Q: The target is Activator of Hsp90 ATPase homologue 1/2-like C-terminal domain-containing protein, from Bacteria. Both chains are numbered sequentially along the sequences shown.
Target: MTGIYHSTFVIERIYDATPVRVFKAFSDEKAKAMWFGGPADVITSGQSFDFRIGGHETQAGLWPDGRKTEFDCLYYDIEPNQRIVYTYEMKINGERMSVSLAAIEIFAEGSKTRLKLTEQGAYFDGPDGAKGREHGTNWLMDKLGASLAAPVPA
Starting binder, a nanobody: QVQLVESGGGLVQAGGSLRLSCAASGRTSSTQLTAWFRQAPGKEREFVAAVTRRGGTNYADSVKGRFTISRDNAKNTVFLQMNSLKPEDTAVYYCAALSLDMAGSLTLATTYWGQGTQVTVSS

The predicted pose of the binder on its target:
């Protein structure tokens, strides 16, 4: 594979929670940790959570299989309970795997919420990297849904 | 979909060196990380070193400064250069290749294992 692989995907979910609660899953560090973290045997470090326009969110993980993962996000637009737009990069062992732009839109659906995630990426590891990103993101959106049934820790 | 064959193990005296090889075949473009693990008798398998396709590395603390992981992309082969070997390094060494589905700080791994190669370090 030569060059940078570009890809766009869209994911939609209907969550059994209010738009305010769904937005809180992104805007509140404790609520986000309920679904956006690695498993318990990952050692996390370097966490920063600055949920504002121009703010950064970072996390590094050391996995039992020896990989070191880095996530670095910059927030560009935030409309409370409606919209979040951000860029992020992913690294493994210091090697940049991709740079992405993501947009989250939140719509009321009666007493529930429709969430639409649109993500565009530049992938340095080819189309398999992009396919893996979409698959992993679908799994992550299911984790978000499961987290909405539990109270946010105080 | 990825097959791994280790070689280069053997018997060596403490202070000596060995170079392990892990030759990969099959759908190697789908794996982002190749790692060495080891398992001593009566112990759990433990991480030793890892390398990405473009050379990013990580090492267990117990081997830093003594072991070097590297890769030859033309041959689809990953190497573990083991220097200053100690009796504690005695183990079966396994090569593993990881196919990663990554989302945010979360990654899902499918791991392909080799058969292992014995390293024995005598005092």
């Amino acid at each position: 594979m030569t060059g940078i692989y570009h890809s766009t995907f869209v994911i939609e979910r209907i969550y059994d929670a209010t738009p305010v609660r769904v937005f809180k899953a992104f805007s509140d560090e404790k609520a986000k940790a309920m679904w956006f973290g690695g498993p318990a045997d990952v050692i996390t470090s370097g966490q920063s959570f600055d949920f504002r326009i121009g703010g950064h969110e970072t996390q590094a993980g050391l996995w039992p299989d020896g990989r070191k993962t880095e996530f670095d996000c910059l927030y560009y637009d935030i409309e409370p309970n409606q919209r979040i737009v951000y860029t992020y990069e992913m690294k493994i062992n210091g090697e940049r795997m991709s740079v992405s732009l993501a947009a989250i839109e939140i719509f009321a659906e009666g007493s529930k919420t429709r969430l639409k995630l649109t993500e565009q990426g530049a992938y340095f590891d080819g189309p398999d990297g992009a396919k893996g990103r979409e698959h992993g993101t679908n799994w992550l959106m299911d984790k978000l849904g499961a987290s909405l049934a539990a109270p946010v820790p105080a | 979909q990825v097959q791994l064959v280790e070689s280069g193990g053997g018997l060596v005296q403490a202070g000596g060196s060995l170079r392990l090889s892990c030759a990969a075949s099959g759908r190697t473009s789908s794996t982002q990380l190749t790692a060495w693990f080891r398992q001593a008798p009566g112990k759990e398998r433990e991480f030793v070193a890892a390398v990405t396709r473009r050379g990013g590395t990580n090492y267990a603390d117990s081997v830093k400064g003594r072991f070097t992981i590297s890769r030859d992309n033309a041959k689809n082969t990953v190497f573990l250069q083991m220097n200053s070997l100690k009796p504690e390094d005695t183990a079966v060494y396994y090569c593993a290749a990881l196919s990663l589905d990554m989302a945010g700080s979360l990654t899902l791994a499918t791991t392909y294992w080799g058969q292992g190669t014995q390293v024995t370090v005598s005092s």

A: The structures discussed here, and every verdict on binding, come out of computation; none has been measured.

Q: The first step pairs S105P + L106Q in CDR3, the binder's third loop. S105's side chain H-bonds to the target's F36 backbone and to Q59, while L106 packs on W139 and L140. What happens?

A: The pair is predicted to be helpful, so it becomes the incumbent. P105 now packs on F36, Q59 and F71. Q106 H-bonds to K143 and to the backbone of W35, F36 and G37, while still resting on W139. A likely reason is that glutamine can satisfy polar groups that leucine cannot, though the two swaps aren't separated.

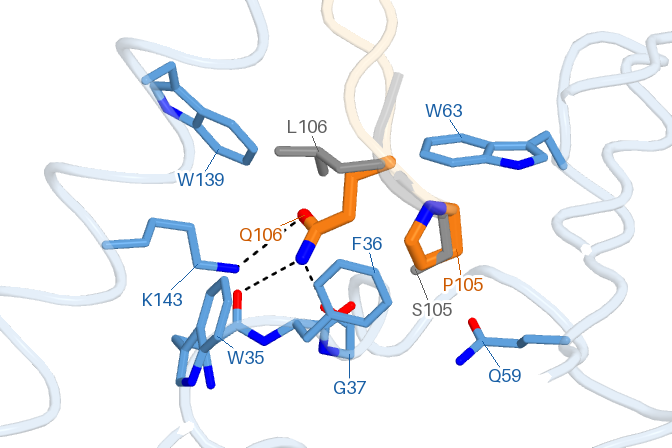
S105P + L106Q, with the old side chains gray, the new ones orange and target residues including F36, Q59, W139 and K143 blue. These views use one predicted model apiece and draw its polar contacts as dashes; a bond that most other predictions lack is treated as absent in the text.

Q: Next, R54I + L100I. In CDR2, R54 packs on target residues M1, E95 and F124, forms a salt bridge with E95, and H-bonds to E95 through its backbone and to the R96 backbone through its side chain. L100, in CDR3, packs on R67.

A: Together they are predicted to be very harmful, and the incumbent stays. I100 still packs on R67, but I54 keeps only packing, on E95 and M97. The loss of positive charge beside acidic E95 probably matters, though the partner swap could contribute.

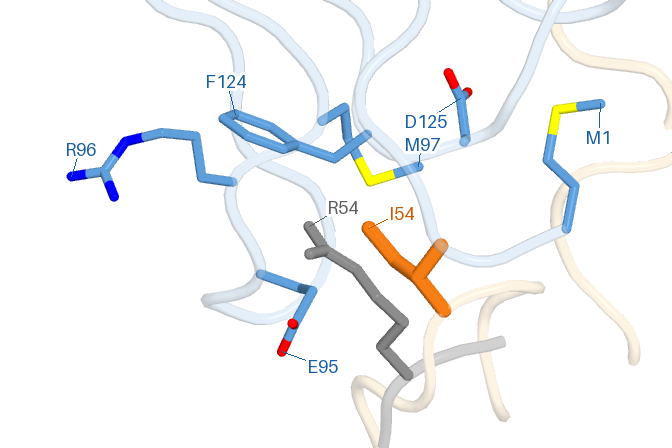
R54I near the target's M1, E95, R96, M97, F124 and D125.

Q: Then R53K + N58D + D101I. R53 has no steady target contact. N58, in CDR2, packs on K68 and H-bonds to the G66 backbone. D101, in CDR3, packs on G132 and H135 and H-bonds to H135.

A: Very harmful, by prediction; the incumbent is kept. The model no longer settles on a dependable placement, so new contacts can't be read. Isoleucine's side chain cannot H-bond to H135 as aspartate does, which may be part of the trouble, but three swaps came at once.

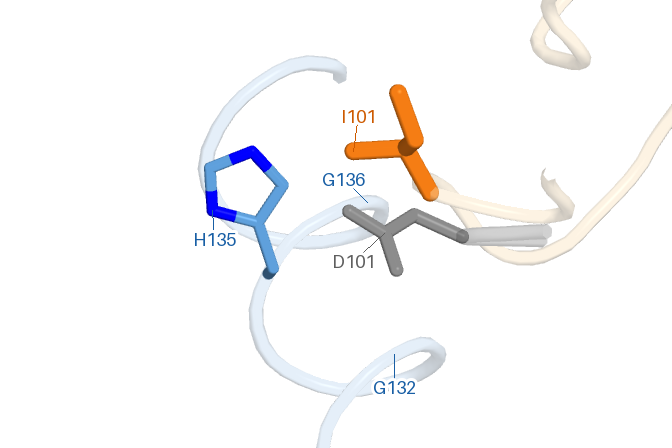
D101I near the target's G132, H135 and G136.

Q: What about D101P alone? The aspartate being replaced has the same contacts with G132 and H135.

A: This single swap is also predicted to be very harmful, and it isn't carried forward. Again there is no trustworthy placement to read. Here the loss belongs to position 101 itself: proline offers neither the charge nor the side-chain H-bond that aspartate brings to H135, a plausible cause.

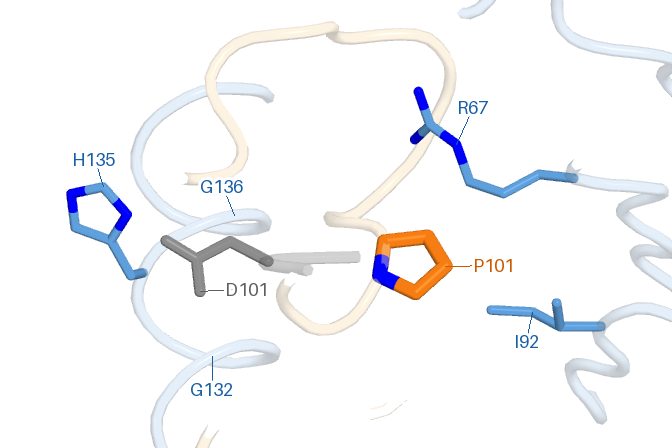
D101P laid onto the earlier design's pose, near the target's R67, I92, G132, H135 and G136.

Q: The following step is R54F + L100E. R54 still has its charged and backbone links at E95 and R96, and L100 still packs on R67.

A: The prediction is very harmful, leaving the incumbent unchanged. The complex loses its well-defined arrangement. Phenylalanine lacks the positive charge that faced E95, a likely handicap. Glutamate would put a negative charge near R67, which sounds favorable on paper, yet it doesn't rescue the pair.

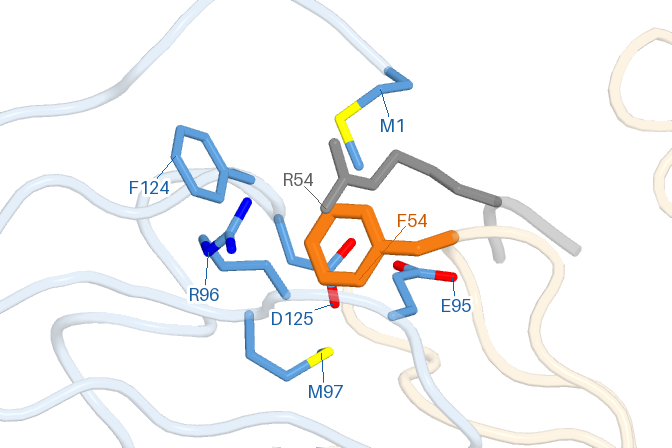
R54F laid onto the earlier design's pose, near the target's M1, E95, R96, M97, F124 and D125.

Q: R54F returns, now with M102S. R54's contacts are as before. M102, in CDR3, packs on M90, I92 and M97 and H-bonds to R133 through its backbone.

A: It is predicted to be harmful, though less severely than the previous pair, and the incumbent holds. F54 packs on E95, M97, F124 and D125, while S102 keeps only the backbone H-bond to R133. Small, polar serine probably gives up the greasy contact methionine made, and the arginine's charge is gone too; their shares are unknown.

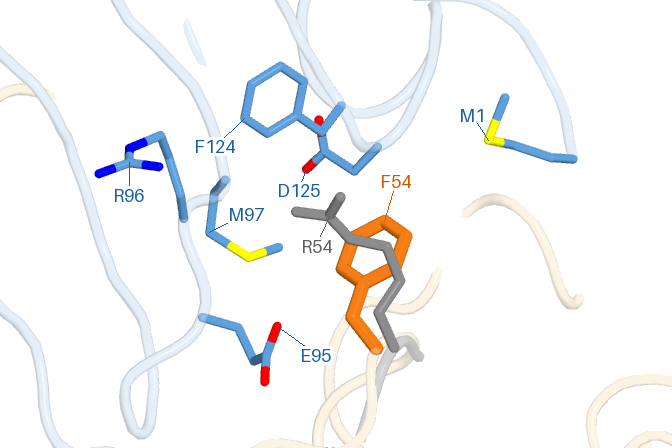
R54F near the target's M1, E95, R96, M97, F124 and D125.

Q: Next come G56R + L98S. G56, in CDR2, only grazes N93 and E95. L98, in CDR3, packs on D65.

A: Predicted to be very harmful, so neither is kept. No reliable contacts emerge for R56 or S98. A positive charge near E95 might have looked attractive, but arginine is far bulkier than glycine, and that may be costly here. The serine could equally be at fault.

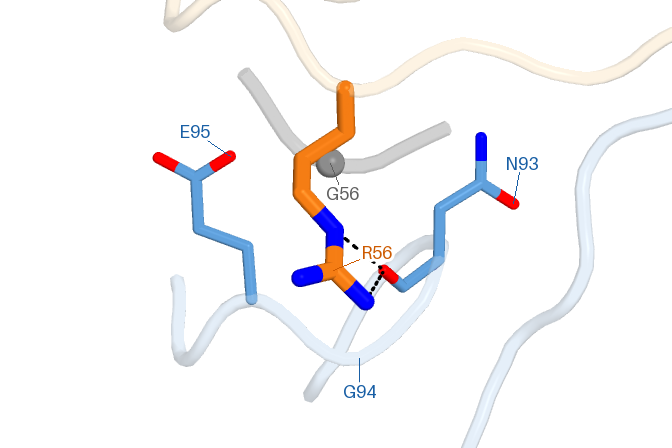
G56R near the target's N93, G94 and E95.

Q: P105S + Q106G changes both positions from the first step. P105 packs on F36, Q59 and F71; Q106 H-bonds to K143 and the W35–G37 backbone, and packs on G37, G38 and W139.

A: The combination is predicted to be harmful, and the incumbent stays. S105 regains its H-bonds to Q59 and the F36 backbone, but G106 makes only slight contact with F36, W63 and W139. Glycine has no side chain to replace glutamine's H-bonds, the likeliest explanation for the loss.

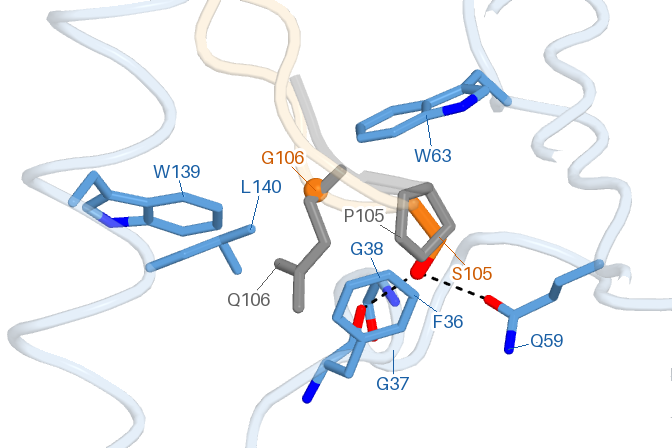
P105S + Q106G near target residues including F36, Q59, W139 and L140.

Q: S29N is a single swap in CDR1. S29 H-bonds to the target's D128.

A: It is predicted to be harmless, with no clear change either way, so the incumbent remains. N29 merely skims D128. Since losing the listed H-bond costs nothing noticeable, that contact probably contributes little.

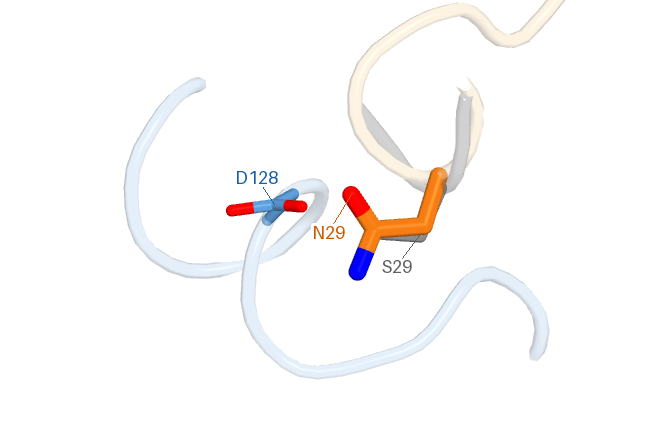
S29N near the target's D128.

Q: Now R54F + G104V + L108I. R54 keeps its charged contact with E95; G104 lightly touches F36, F71 and M90; L108 packs on W139.

A: Very harmful, according to the prediction, and not adopted. V104 gains packing on F36, F71, Y88 and M90, I108 still packs on W139, and F54 packs on M1, E95, F124 and D125. More greasy contact evidently doesn't compensate; the missing charge at 54 is one candidate cause.

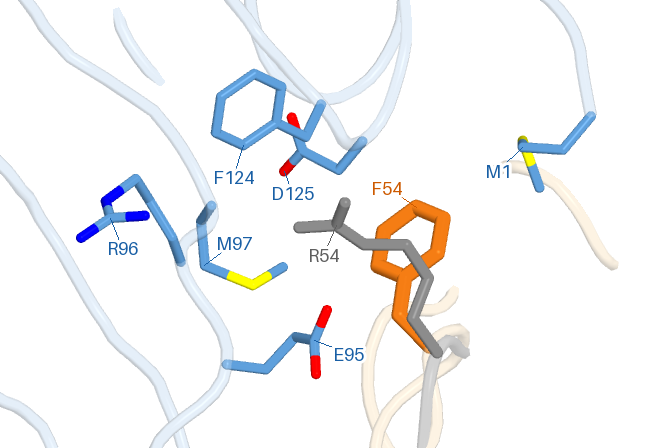
R54F near the target's M1, E95, R96, M97, F124 and D125.

Q: R27Y + N58Y touches two loops. R27, in CDR1, forms a salt bridge with D128, and N58 packs on K68 and H-bonds to the G66 backbone.

A: The outcome is predicted to be very harmful; the incumbent survives. The modelled binding arrangement becomes unreliable. Tyrosine is uncharged, so it cannot replace arginine's salt bridge to D128, but the swap at 58 may matter just as much.

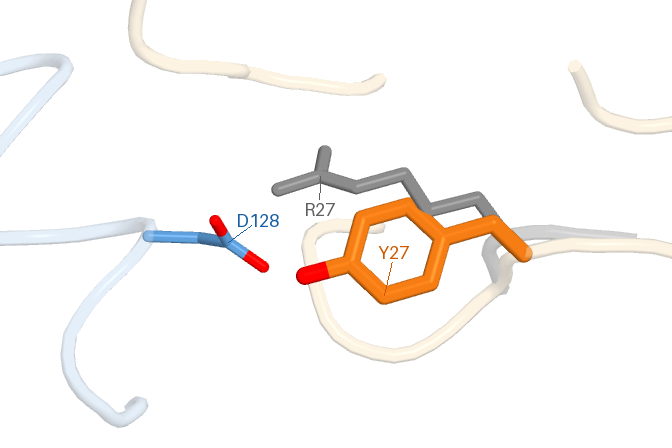
R27Y laid onto the earlier design's pose, near the target's D128.

Q: What of D101E + L108P? D101 packs on G132 and H135 and H-bonds to H135, while L108 packs on W139.

A: Harmful is the prediction, so the incumbent stands. E101 reproduces the aspartate's listed contacts, and P108 still packs on W139. Nearby, R54 loses its backbone H-bond to E95. The direct contacts don't explain the drop or say which swap causes it.

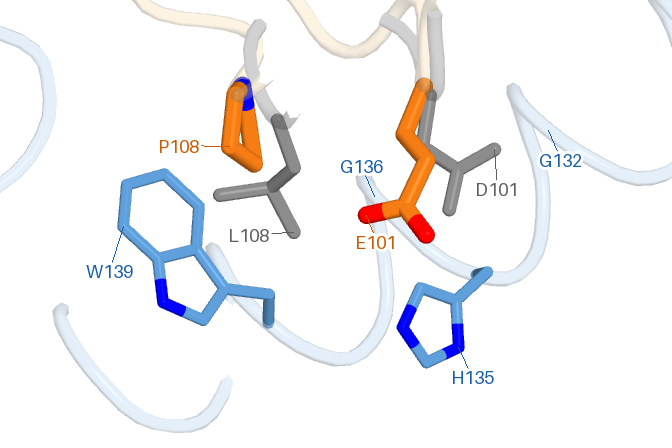
D101E + L108P near the target's G132, H135, G136 and W139.

Q: L100D + L108I follows. L100 packs on R67 and L108 on W139.

A: Predicted to be very harmful; the incumbent is retained. No dependable pose remains. Aspartate would bring an opposite charge toward R67, but it gives up leucine's greasy bulk, which may count for more.

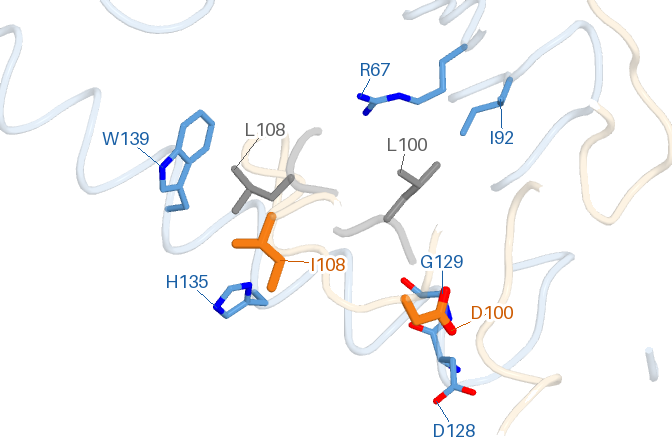
L100D + L108I laid onto the earlier design's pose, near target residues including R67, I92, H135 and W139.

Q: R53W + G104F adds two large aromatics. R53 makes no steady contact, and G104 only brushes F36, F71 and M90.

A: The pair is predicted to be very harmful and is dropped. Yet contacts increase: W53 packs on F124 and D125, and F104 on F36, Q59, T69, F71 and M90. Elsewhere, S29's H-bond to D128 and Q106's to the F36 backbone disappear. Accommodating such bulk may disturb the neighbors.

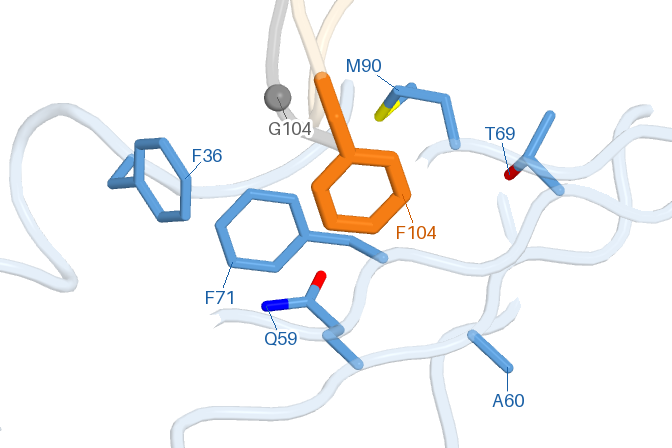
G104F near the target's F36, Q59, A60, T69, F71 and M90.

Q: T107G stands alone, in CDR3. T107 H-bonds to the target's R67.

A: This swap is predicted to be helpful and gives a new incumbent. G107 only grazes W63 and W139, so the direct contacts don't explain the gain. Around it, A50 now packs on G66, T52 on N93 and M102 on R67, while M102 leaves I92 and M97.

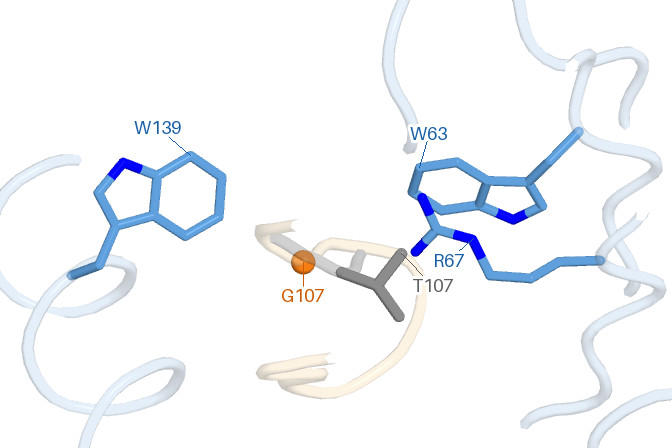
T107G near the target's W63, R67 and W139.

Q: From that design, A103I + P105Y + L108T. A103 packs on G136, T137 and L140; P105 on F36, Q59 and F71; L108 on W139.

A: Predicted to be very harmful, so the incumbent persists. I103 and Y105 keep only faint contacts, and T108 has no steady one. The larger residues at 103 and 105 probably fit poorly, though the trio can't be untangled.

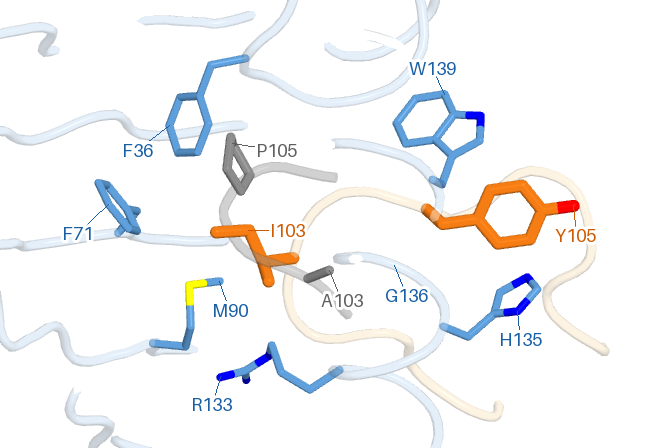
A103I + P105Y near target residues including F36, F71, G136 and W139, with the old binder laid onto the new pose.

Q: S30I + R54K + S99K spans all three loops. S30 lightly touches D128; S99 touches nothing steadily. R54 packs on E95 and F124, forms salt bridges with E95 and D125, and H-bonds to E95 through its backbone and to the R96 backbone through its side chain.

A: Together they are predicted to be helpful, and all three join the incumbent. I30 packs on D128. K54 keeps its packing and backbone H-bond at E95, but not the listed salt bridges. K99 still lacks steady contact. Lysine does preserve a positive charge near acidic residues, but the source of the gain isn't isolated.

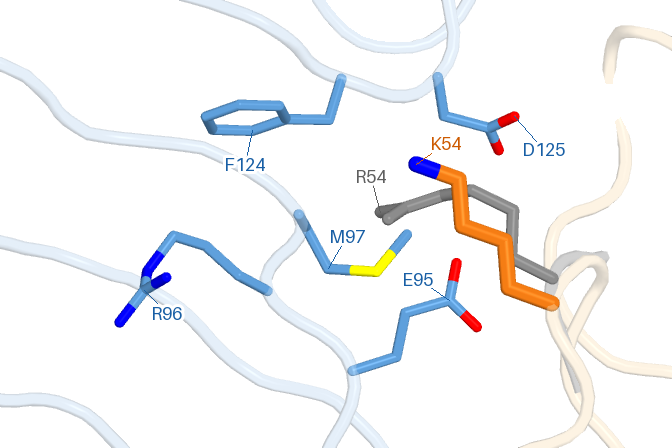
R54K near the target's E95, R96, M97, F124 and D125.

Q: And Q106R? Q106 H-bonds to K143 and to the W35 and G37 backbone, and packs on F36, G37, G38, W139 and L140.

A: It is predicted to be harmless, essentially a tie, so Q106 stays. R106 keeps the backbone H-bonds and packs on F36, W139 and L140, but loses the H-bond to K143. The retained contacts probably balance that loss.

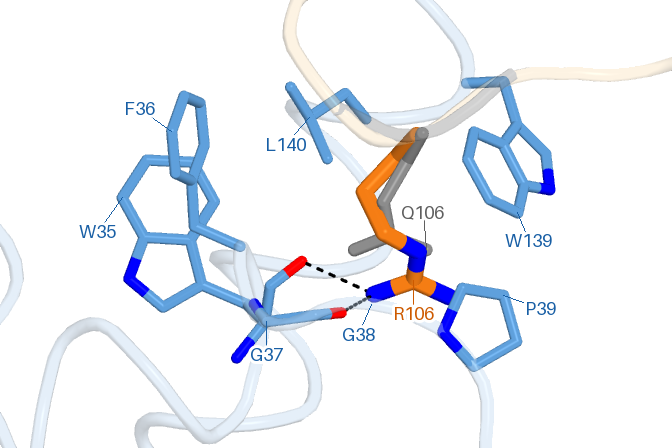
Q106R near target residues including W35, F36, G37, W139 and L140.

Q: Which design is the overall best?

A: The incumbent carrying S30I, R54K, S99K, S105P, L106Q and T107G. Relative to the start, the combined changes are predicted to be very helpful.
Final binder: QVQLVESGGGLVQAGGSLRLSCAASGRTSITQLTAWFRQAPGKEREFVAAVTRKGGTNYADSVKGRFTISRDNAKNTVFLQMNSLKPEDTAVYYCAALKLDMAGPQGLATTYWGQGTQVTVSS

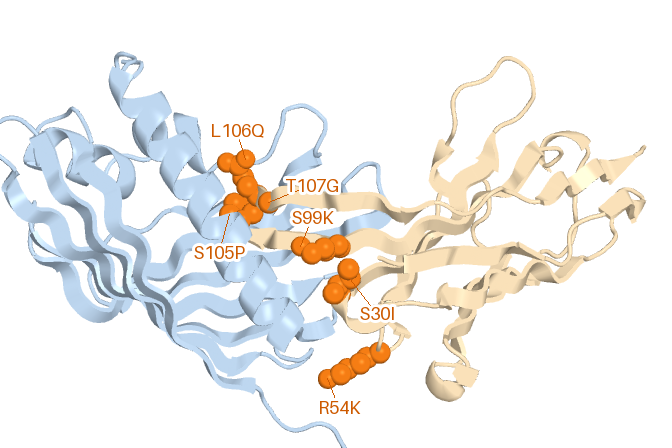
The whole final complex, with the target pale blue, the binder pale orange and the side chains that differ from the start shown as orange spheres.

Q: What does this target want from a binder?

A: The predictions favor a CDR3 that mixes polar and greasy contacts. Position 101 wants aspartate, facing H135: proline alone is very harmful there, and even glutamate came in a losing pair. Position 106 favors a long polar side chain reaching the W35–G37 backbone; glutamine and arginine perform alike. Proline suits 105 alongside glutamine, and glycine suits 107.

At 54, keep a positive charge near E95. Arginine and lysine both appear in good designs, while isoleucine and phenylalanine appear only in losing combinations. Leucine at 100 and 108, packing on R67 and W139, is the safer choice, as is small alanine at 103, but their replacements were never tested alone. The same doubt covers keeping R27 near D128, N58 near G66 and K68, L98 near D65, and M102 near M90. At 29, serine and asparagine do equally well.

Avoid adding bulk at 56 or 104 merely to gain contact: every design that did so fared much worse, though always with other swaps. Touching more of the target isn't, by itself, predicted to mean binding it better.